Nanobody edits against a glyoxalase superfamily protein

The target is a glyoxalase/bleomycin resistance protein/dioxygenase superfamily protein: MTIRRVVPDIRCDDLDGSRRFYGLLGFVEVMNLGWVTTLASPSNPTAQLTLMGEDATAAVHPDMSIEVDDVDAVYATVVAAGAEIVHPLQDEEWGVRRFFVRDPNGQVVNVVGHL

The starting nanobody, numbered sequentially rather than by an antibody scheme: EVQLVESGGGLVQAGGSLRLSCAASGFTISNSAIYWYRQAPGKEREWVAAISNGGSTYYADSVKGRFTISRDNSKNTVYLQMNSLKPEDTAVYYCNVWPYLSPYGSEQYWGQGTQVTVSS

Predicted starting complex, target first:
């Protein structure tokens, strides 16, 4: 099991304003699906963050996403440890398999792999 | 099947120009940024240029003013115009959506690359 990427997920009331703010820091828009926008460093795309509006695909907004190479193995491990699953392990229509889990501090982690 | 195919490489004298193409099939590039990378023999792959889904362009300092990235969404293709080429530009050039992929974005795809050789 390998962590490939860790991405902050930022709930935004003003996506345009947030895009402009992170642009001051050197981020550029690399994807926009309306309710979700990905910003990344142009020189290092793994340095990225997600700006999120209302998410119709989940009941709970994640605070960060962690991309792993084996999402099912991570799921089994966290369930065996008794962690709180707040979005079920499932495939999403945009081509990922994910679940959300709550950490000991109440933060919601989107554990995700690409299909 | 999703593919990225680079073309347009070749041998060119220093000071010359080449235009690289990256043709995508099996997915639509209009919602995604596309990156060009290059890898010289014995070196790590390095970023060269990027173009956002909205058309904004970004360049590594080493190519700024000499290279121009562009996109044609109707042909599902990205281009890299390389002018004033130097021997240091010799590398295999790749277009890529990875590592651009986000937890909410497309799959990662790499092309096979196209060789650019600049002789002095």
């Amino acid at each position: 099991m390998t962590i490939r990427r860790v991405v902050p997920d930022i709930r935004c009331d003003d996506l345009d304003g947030s895009r402009r703010f992170y642009g001051l820091l050197g981020f550029v828009e690399v994807m926009n699906l309306g309710w979700v926008t990905t910003l990344a460093s142009p020189s290092n795309p793994t340095a990225q963050l997600t700006l999120m509006g209302e998410d119709a695909t989940a009941a709970v907004h994640p605070d960060m996403s962690i991309e792993v190479d084996d999402v099912d193995a991570v799921y089994a491990t966290v369930v065996a440890a008794g962690a709180e699953i707040v979005h079920p392990l499932q495939d999403e229509e945009w081509g990922v398999r994910r679940f959300f889990v709550r950490d000991p501090n109440g933060q919601v982690v989107n554990v995700v792999g690409h299909l | 099947e999703v593919q990225l195919v680079e073309s347009g490489g070749g041998l060119v004298q220093a000071g010359g120009s080449l235009r690289l193409s990256c043709a995508a099939s099996g997915f639509t590039i209009s919602n995604s940024a596309i990156y060009w990378y290059r890898q010289a023999p014995g070196k790590e792959r390095e970023w060269v240029a990027a173009i956002s889904n909205g058309g904004s362009t970004y360049y590594a300092d080493s190519v700024k003013g000499r290279f121009t990235i562009s996109r044609d969404n109707s042909k599902n293709t990205v281009y890299l115009q390389m002018n004033s080429l130097k021997p240091e530009d010799t590398a295999v050039y790749y277009c890529n959506v990875w590592p651009y992929l986000s937890p909410y974005g497309s799959e990662q795809y790499w092309g096979q690359g196209t060789q650019v050789t600049v002789s002095s």

Every structure and outcome here is a computational prediction, not a measurement.

Is the design with p.Asn31Trp, p.Asn53Tyr and p.Pro103Asn predicted to bind more tightly or more loosely than the starting nanobody? More loosely. The edits put large aromatic rings in the binder's CDR1 and CDR2 loops and remove a rigid proline from CDR3. Neither sequence has a dependable placement on the target, so contacts cannot explain the drop. The start remains the current lead.

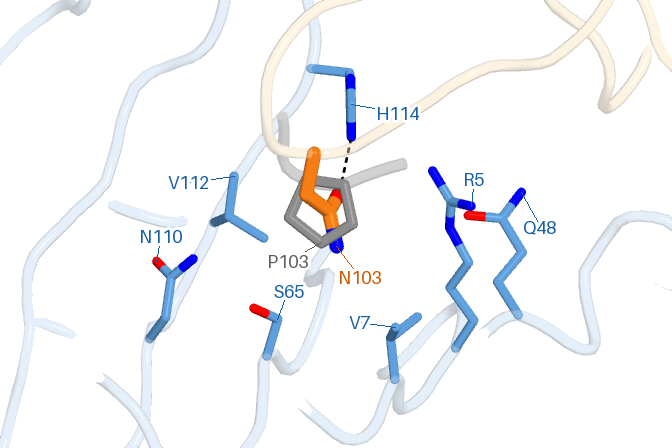
The binder's p.Pro103Asn with target Arg5, Val7 and Val112; in close-ups, old side chains are gray, new ones orange and target residues blue. Dashes in these pictures mark polar contacts in a single prediction; the text follows the consensus of the predictions, so the two can differ.

True or false: p.Trp98His with p.Tyr100Phe is predicted to outperform the current lead. False, the two roughly tie. Both CDR3 positions stay aromatic, one with a smaller ring and the other without its hydroxyl. The binding position is still uncertain, and neither edit is kept.

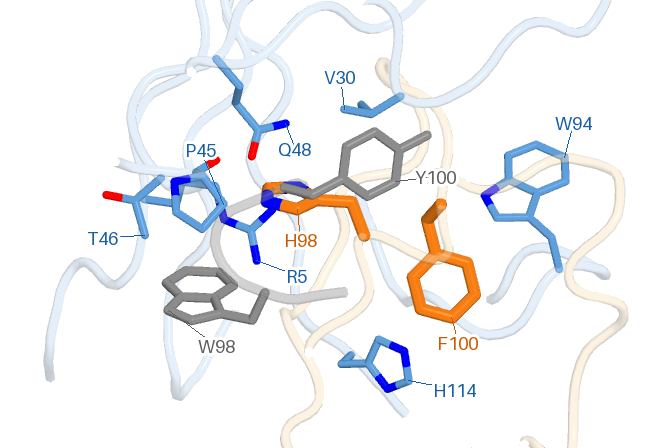
The binder's p.Trp98His and p.Tyr100Phe with target Val30, Pro45 and Gln48, the old binder overlaid on the new pose.

Is the design with p.Tyr35Phe and p.Tyr104Thr expected to bind less well than the current lead? No, about as well. CDR1 loses a hydroxyl and CDR3 a whole ring, but with no reliable interface, the tie cannot show that either is dispensable. The lead stays.

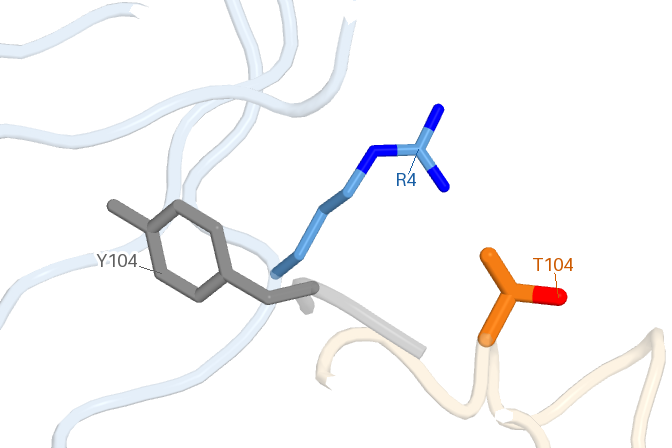
The binder's p.Tyr104Thr with target Arg4, the old binder overlaid on the new pose.

Keep or toss p.Tyr100Trp, p.Leu101Ser and p.Pro103Phe? Either, as predicted binding hardly moves. Extra aromatic surface in CDR3, with a small polar residue in between, still gives no settled binding position. The edits are left behind.

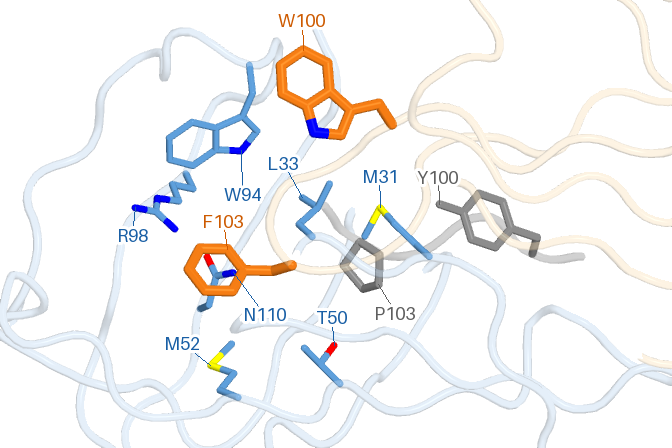
The binder's p.Pro103Phe and p.Tyr100Trp with target Met31, Leu33 and Trp94, the old binder overlaid on the new pose.

Do p.Tyr35Met and p.Ser106Thr tighten or loosen predicted binding? Neither, it stays about level. A flexible chain replaces a ring in CDR1 and CDR3 gains a methyl group, but the model still cannot place the nanobody with confidence. The lead is unchanged.

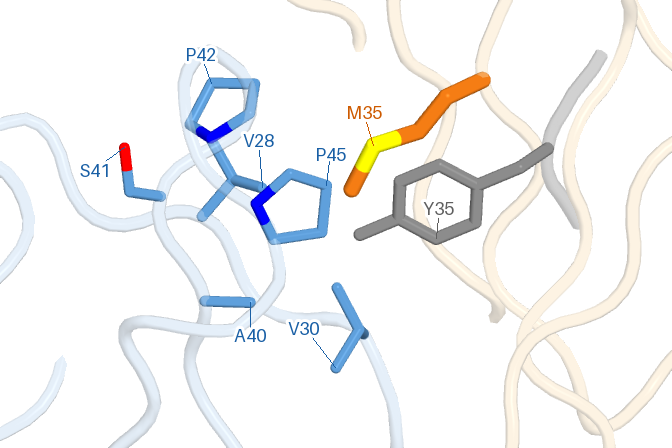
The binder's p.Tyr35Met with target Val28, Val30 and Pro42.

True or false: p.Ser32Tyr with p.Ser102Gly should beat the current lead in predicted binding. False, they come out about even. Added bulk in CDR1 and added backbone freedom in CDR3 leave the docking unresolved, and neither edit goes forward.

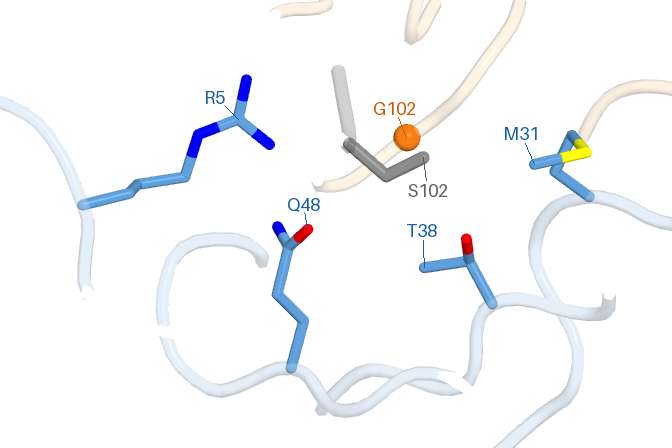
The binder's p.Ser102Gly with target Arg5, Met31 and Thr38.

Does pairing p.Tyr100Lys with p.Ser102Gly weaken predicted binding? No, it is much the same. Even trading a CDR3 ring for a positive charge makes little difference while there are no trustworthy contacts to compare. The starting sequence still leads.

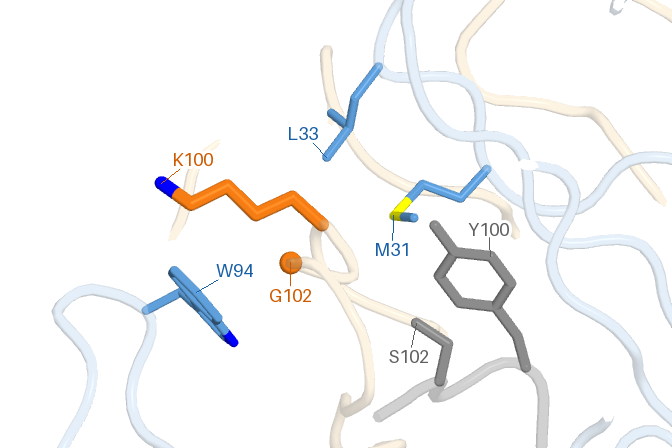
The binder's p.Tyr100Lys and p.Ser102Gly with target Met31, Leu33 and Trp94, the old binder overlaid on the new pose.

Keep or toss p.Leu101Pro, p.Pro103Val and p.Tyr104His? Toss, since predicted binding worsens. Moving a proline can reshape CDR3, and histidine offers a smaller, more polar ring than tyrosine. Both models are too uncertain to reveal the cause.

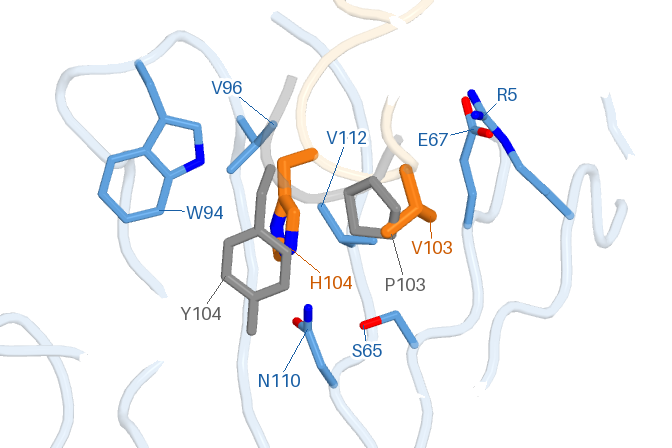
The binder's p.Tyr104His and p.Pro103Val with target Trp94, Val96 and Val112.

With p.Leu101Lys, p.Gly105Leu and p.Glu107Lys, is modelled binding tighter or looser? Tighter, and a credible pose emerges. In the binder's CDR3, Leu105 nestles against target Arg5, Val7, Ser65, Glu67 and Val112, while its backbone hydrogen-bonds to target His114. Binder Lys107 also rests on that histidine, and Lys101 only grazes target Trp94.

Leucine plausibly supplies a nonpolar anchor that glycine cannot, covering the valines and the carbon portions of nearby polar side chains. The edits arrive together, however, so none can claim the gain alone. All three enter the current lead.

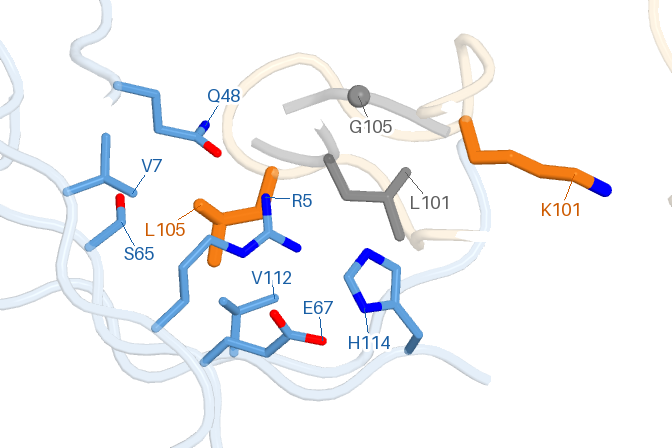
The binder's p.Gly105Leu and p.Leu101Lys with target Arg5, Val7, Val112 and His114, the old binder overlaid on the new pose.

True or false: p.Trp98Tyr with p.Tyr104Met is predicted to outperform this lead. False, it is roughly a tie. Binder Trp98 lies against target Arg5 and Pro45. Its replacement keeps Pro45, loses Arg5, meets Gln48, and hydrogen-bonds to Gln48 and the backbone of Pro45 and Thr46.

Binder Met104 preserves the tyrosine's contact with target Met52 and Pro62, though a bond from its backbone to target Thr50 disappears. New hydrogen bonds need not bring a net gain, perhaps because they merely replace bonds to water. Neither edit is kept.

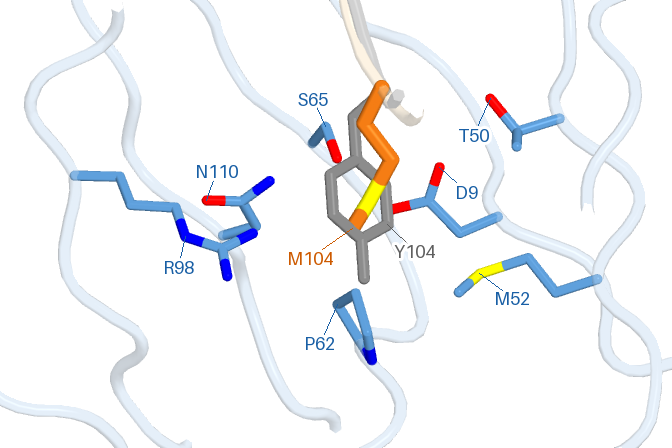
The binder's p.Tyr104Met with target Thr50, Met52 and Pro62.

Is the design with p.Ser52Arg and p.Ser106Thr predicted to bind less well than the current lead? Yes, far less well. In the lead, binder Ser52 in CDR2 brushes target Glu29, and the backbone of binder Ser106 hydrogen-bonds to target Arg5. After the edits, the pose is no longer reliable. Arginine might seem a natural partner for glutamate, but either its length or threonine's branch could crowd the interface. Both are dropped.

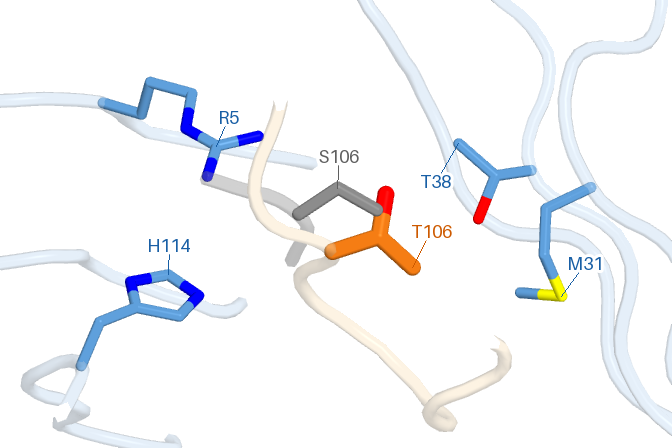
The binder's p.Ser106Thr with target Arg5 and His114.

Keep or toss p.Tyr58His and p.Leu105Arg? Toss, as predicted binding falls sharply. Binder Tyr58 in CDR2 covers target Val28 and Pro42, and binder Leu105 sits against target Val7 and Val112. With both made more polar, the model loses its clear placement. Weaker nonpolar packing is a likely reason, and arginine would also bring a positive charge near target Arg5.

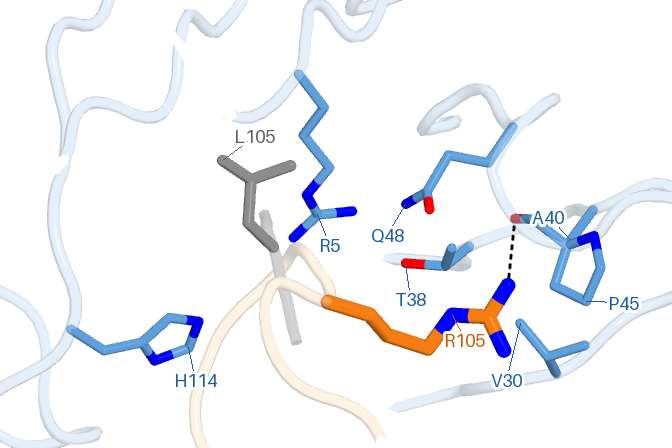
The binder's p.Leu105Arg with target Arg5, Pro45 and His114.

Would p.Ser32Arg and p.Ser106Tyr make predicted binding tighter or looser? Looser. The lead's Ser32 in CDR1 lightly meets target Val30, and its Ser106 backbone bonds to target Arg5. With two much larger side chains, the docking becomes uncertain. Crowding is again possible at either site, and the lead stays.

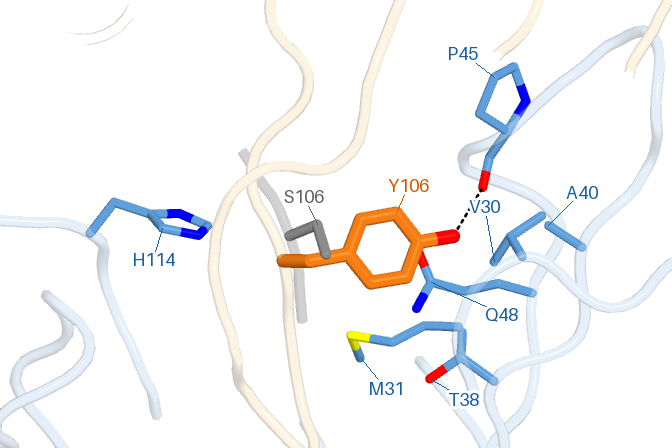
The binder's p.Ser106Tyr with target Val30, Pro45 and His114.

True or false: p.Pro99Asp with p.Ser106Ala improves on the current lead in predicted binding. True. Binder position 99 has no consistent target contact before or after. Binder Ala106 loses the backbone bond to target Arg5 and only skims Arg5, Glu67 and His114.

Elsewhere, binder Asn53 leaves target Glu29, leans on Met31 and takes over from binder Ala33 in bonding backbone to backbone with target Val30. Binder Ser52 also settles against that valine. The edited residues' own contacts do not explain the gain, which may come from a reseating of the loops. Both edits join the lead.

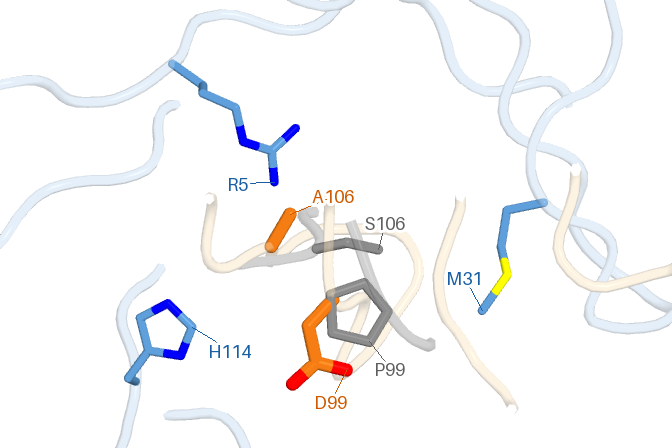
The binder's p.Ser106Ala and p.Pro99Asp with target Arg5, Met31 and His114.

Do p.Ser102Asn and p.Tyr104Phe reduce predicted binding? No, they improve it. Binder residue 102 shifts from target Trp94 to Gly95. In the lead, binder Tyr104 now contacts target Met52 and Trp94 and hydrogen-bonds to Asp55. Phenylalanine gives up that bond but adds target Trp35 and Val112, retaining a bond from its backbone to target Arg5.

Without a hydroxyl, the ring may fit better among these hydrophobic residues, though the asparagine could contribute too. Nearby, binder Ala106 gains firmer contact with target Arg5 and a bond from its backbone to Glu67. Both edits are carried forward.

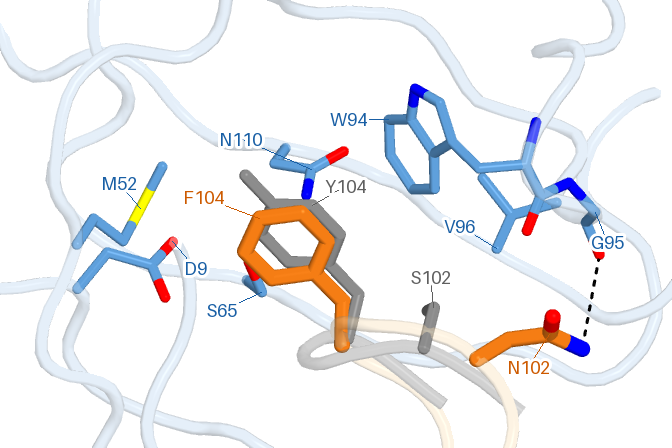
The binder's p.Tyr104Phe and p.Ser102Asn with target Met52, Trp94 and Gly95.

Keep or toss p.Asn31Val and p.Tyr100Asn? Toss, for a large predicted loss. Binder Asn31 rests on target Met31, whereas valine finds no lasting partner. Binder Tyr100 spreads across target Val30, Met31 and Thr38, but asparagine only brushes Met31 and Leu33.

The binder's CDR2 also loses its packing and backbone bond at target Val30, with binder Ala33 and Tyr35 engaging that residue instead. Uncovering this largely nonpolar strand surface probably costs more than the rearrangement recovers.

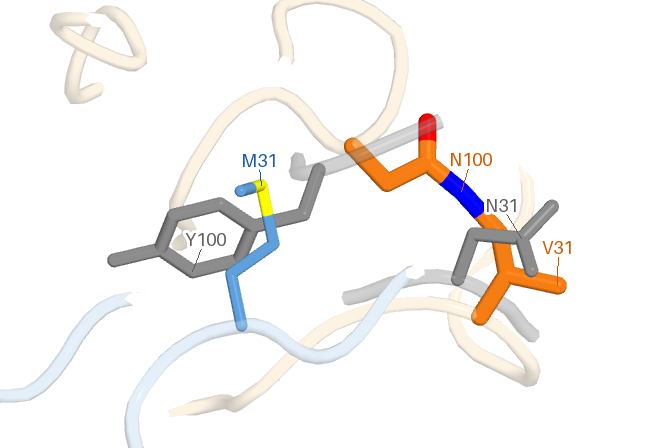
The binder's p.Tyr100Asn and p.Asn31Val with target Met31, the old binder overlaid on the new pose.

Is the design with p.Tyr100Leu and p.Leu105Asn expected to bind more tightly or more loosely than the current lead? Far more loosely. It gives up the ring over target Val30, Met31 and Thr38, along with the leucine now lying against target Glu67, Val96, Val112, Gly113 and His114. No dependable pose remains. Leucine may not substitute for a broad ring, and polar asparagine seems ill suited to the valines, but their effects cannot be separated. The lead stays.

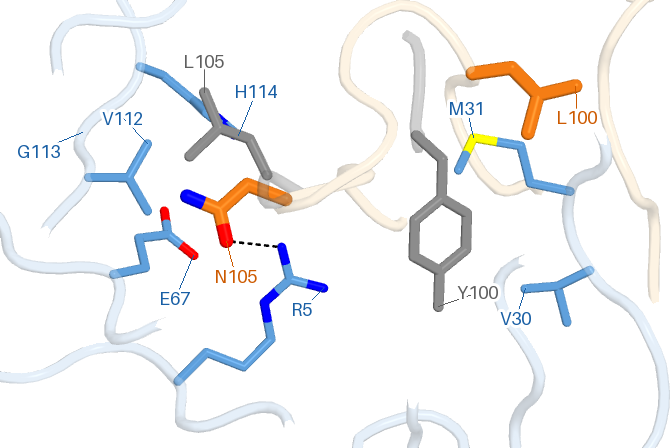
The binder's p.Leu105Asn and p.Tyr100Leu with target Val30, Met31, Val112 and His114.

True or false: p.Tyr100Val with p.Phe104Tyr is predicted to outperform the current lead. False, it falls far short. Binder Val100 reaches only target Met31, losing Val30 and Thr38. Binder Tyr104 regains the hydrogen bond to target Asp55 and lies on Met52 and Pro62, but leaves Trp35, Trp94 and Val112 and loses its backbone bond to Arg5.

Binder Pro103 also parts from target Leu33, and binder Trp98 from target Thr46. The restored polar bond apparently cannot offset so much lost packing. Neither edit is kept.

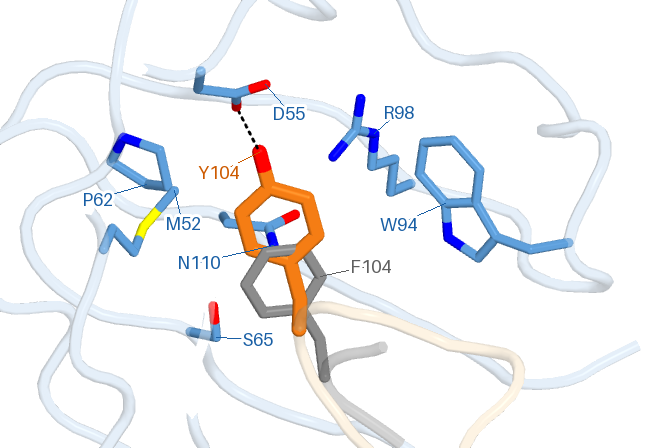
The binder's p.Phe104Tyr with target Met52, Asp55, Pro62 and Trp94.

The best design overall carries p.Pro99Asp, p.Leu101Lys, p.Ser102Asn, p.Tyr104Phe, p.Gly105Leu, p.Ser106Ala and p.Glu107Lys, all in CDR3. It is predicted to bind far better than the start, with moderate confidence in its interface.

Its sequence is: EVQLVESGGGLVQAGGSLRLSCAASGFTISNSAIYWYRQAPGKEREWVAAISNGGSTYYADSVKGRFTISRDNSKNTVYLQMNSLKPEDTAVYYCNVWDYKNPFLAKQYWGQGTQVTVSS

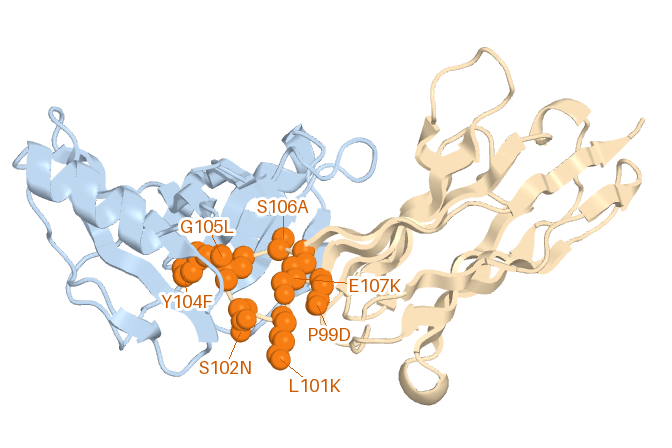
The whole final complex, with the target pale blue, the binder pale orange and side chains that differ from the start as orange spheres.

The predictions favor a hydrophobic CDR3 core against this target. Binder Pro103 meets target Leu33, Trp35, Val36 and Trp94, a plain aromatic ring at binder 104 sits among target Trp35, Met52, Trp94 and Val112, and leucine at binder 105 covers target Val96 and Val112. A small residue at binder 106 appears to suit the spot where the loop's backbone bonds to target Arg5 and Glu67.

They also favor keeping binder Tyr100 over target Val30, Met31 and Thr38, supported by small Ser52 and by Asn53 bonding to the target's backbone. Binder Tyr35, Trp47 and Trp98 form an aromatic rim along the target loop from Pro42 to Thr46, with binder Tyr58 on target Val28.

Once a pose is established, the predictions argue against smaller, nonaromatic residues at binder 100, polar or charged ones at 105, added bulk at 32, 52 or 106, and trading packing for a hydrogen bond at 104. Because every design combines edits, these preferences remain inferences for any single position.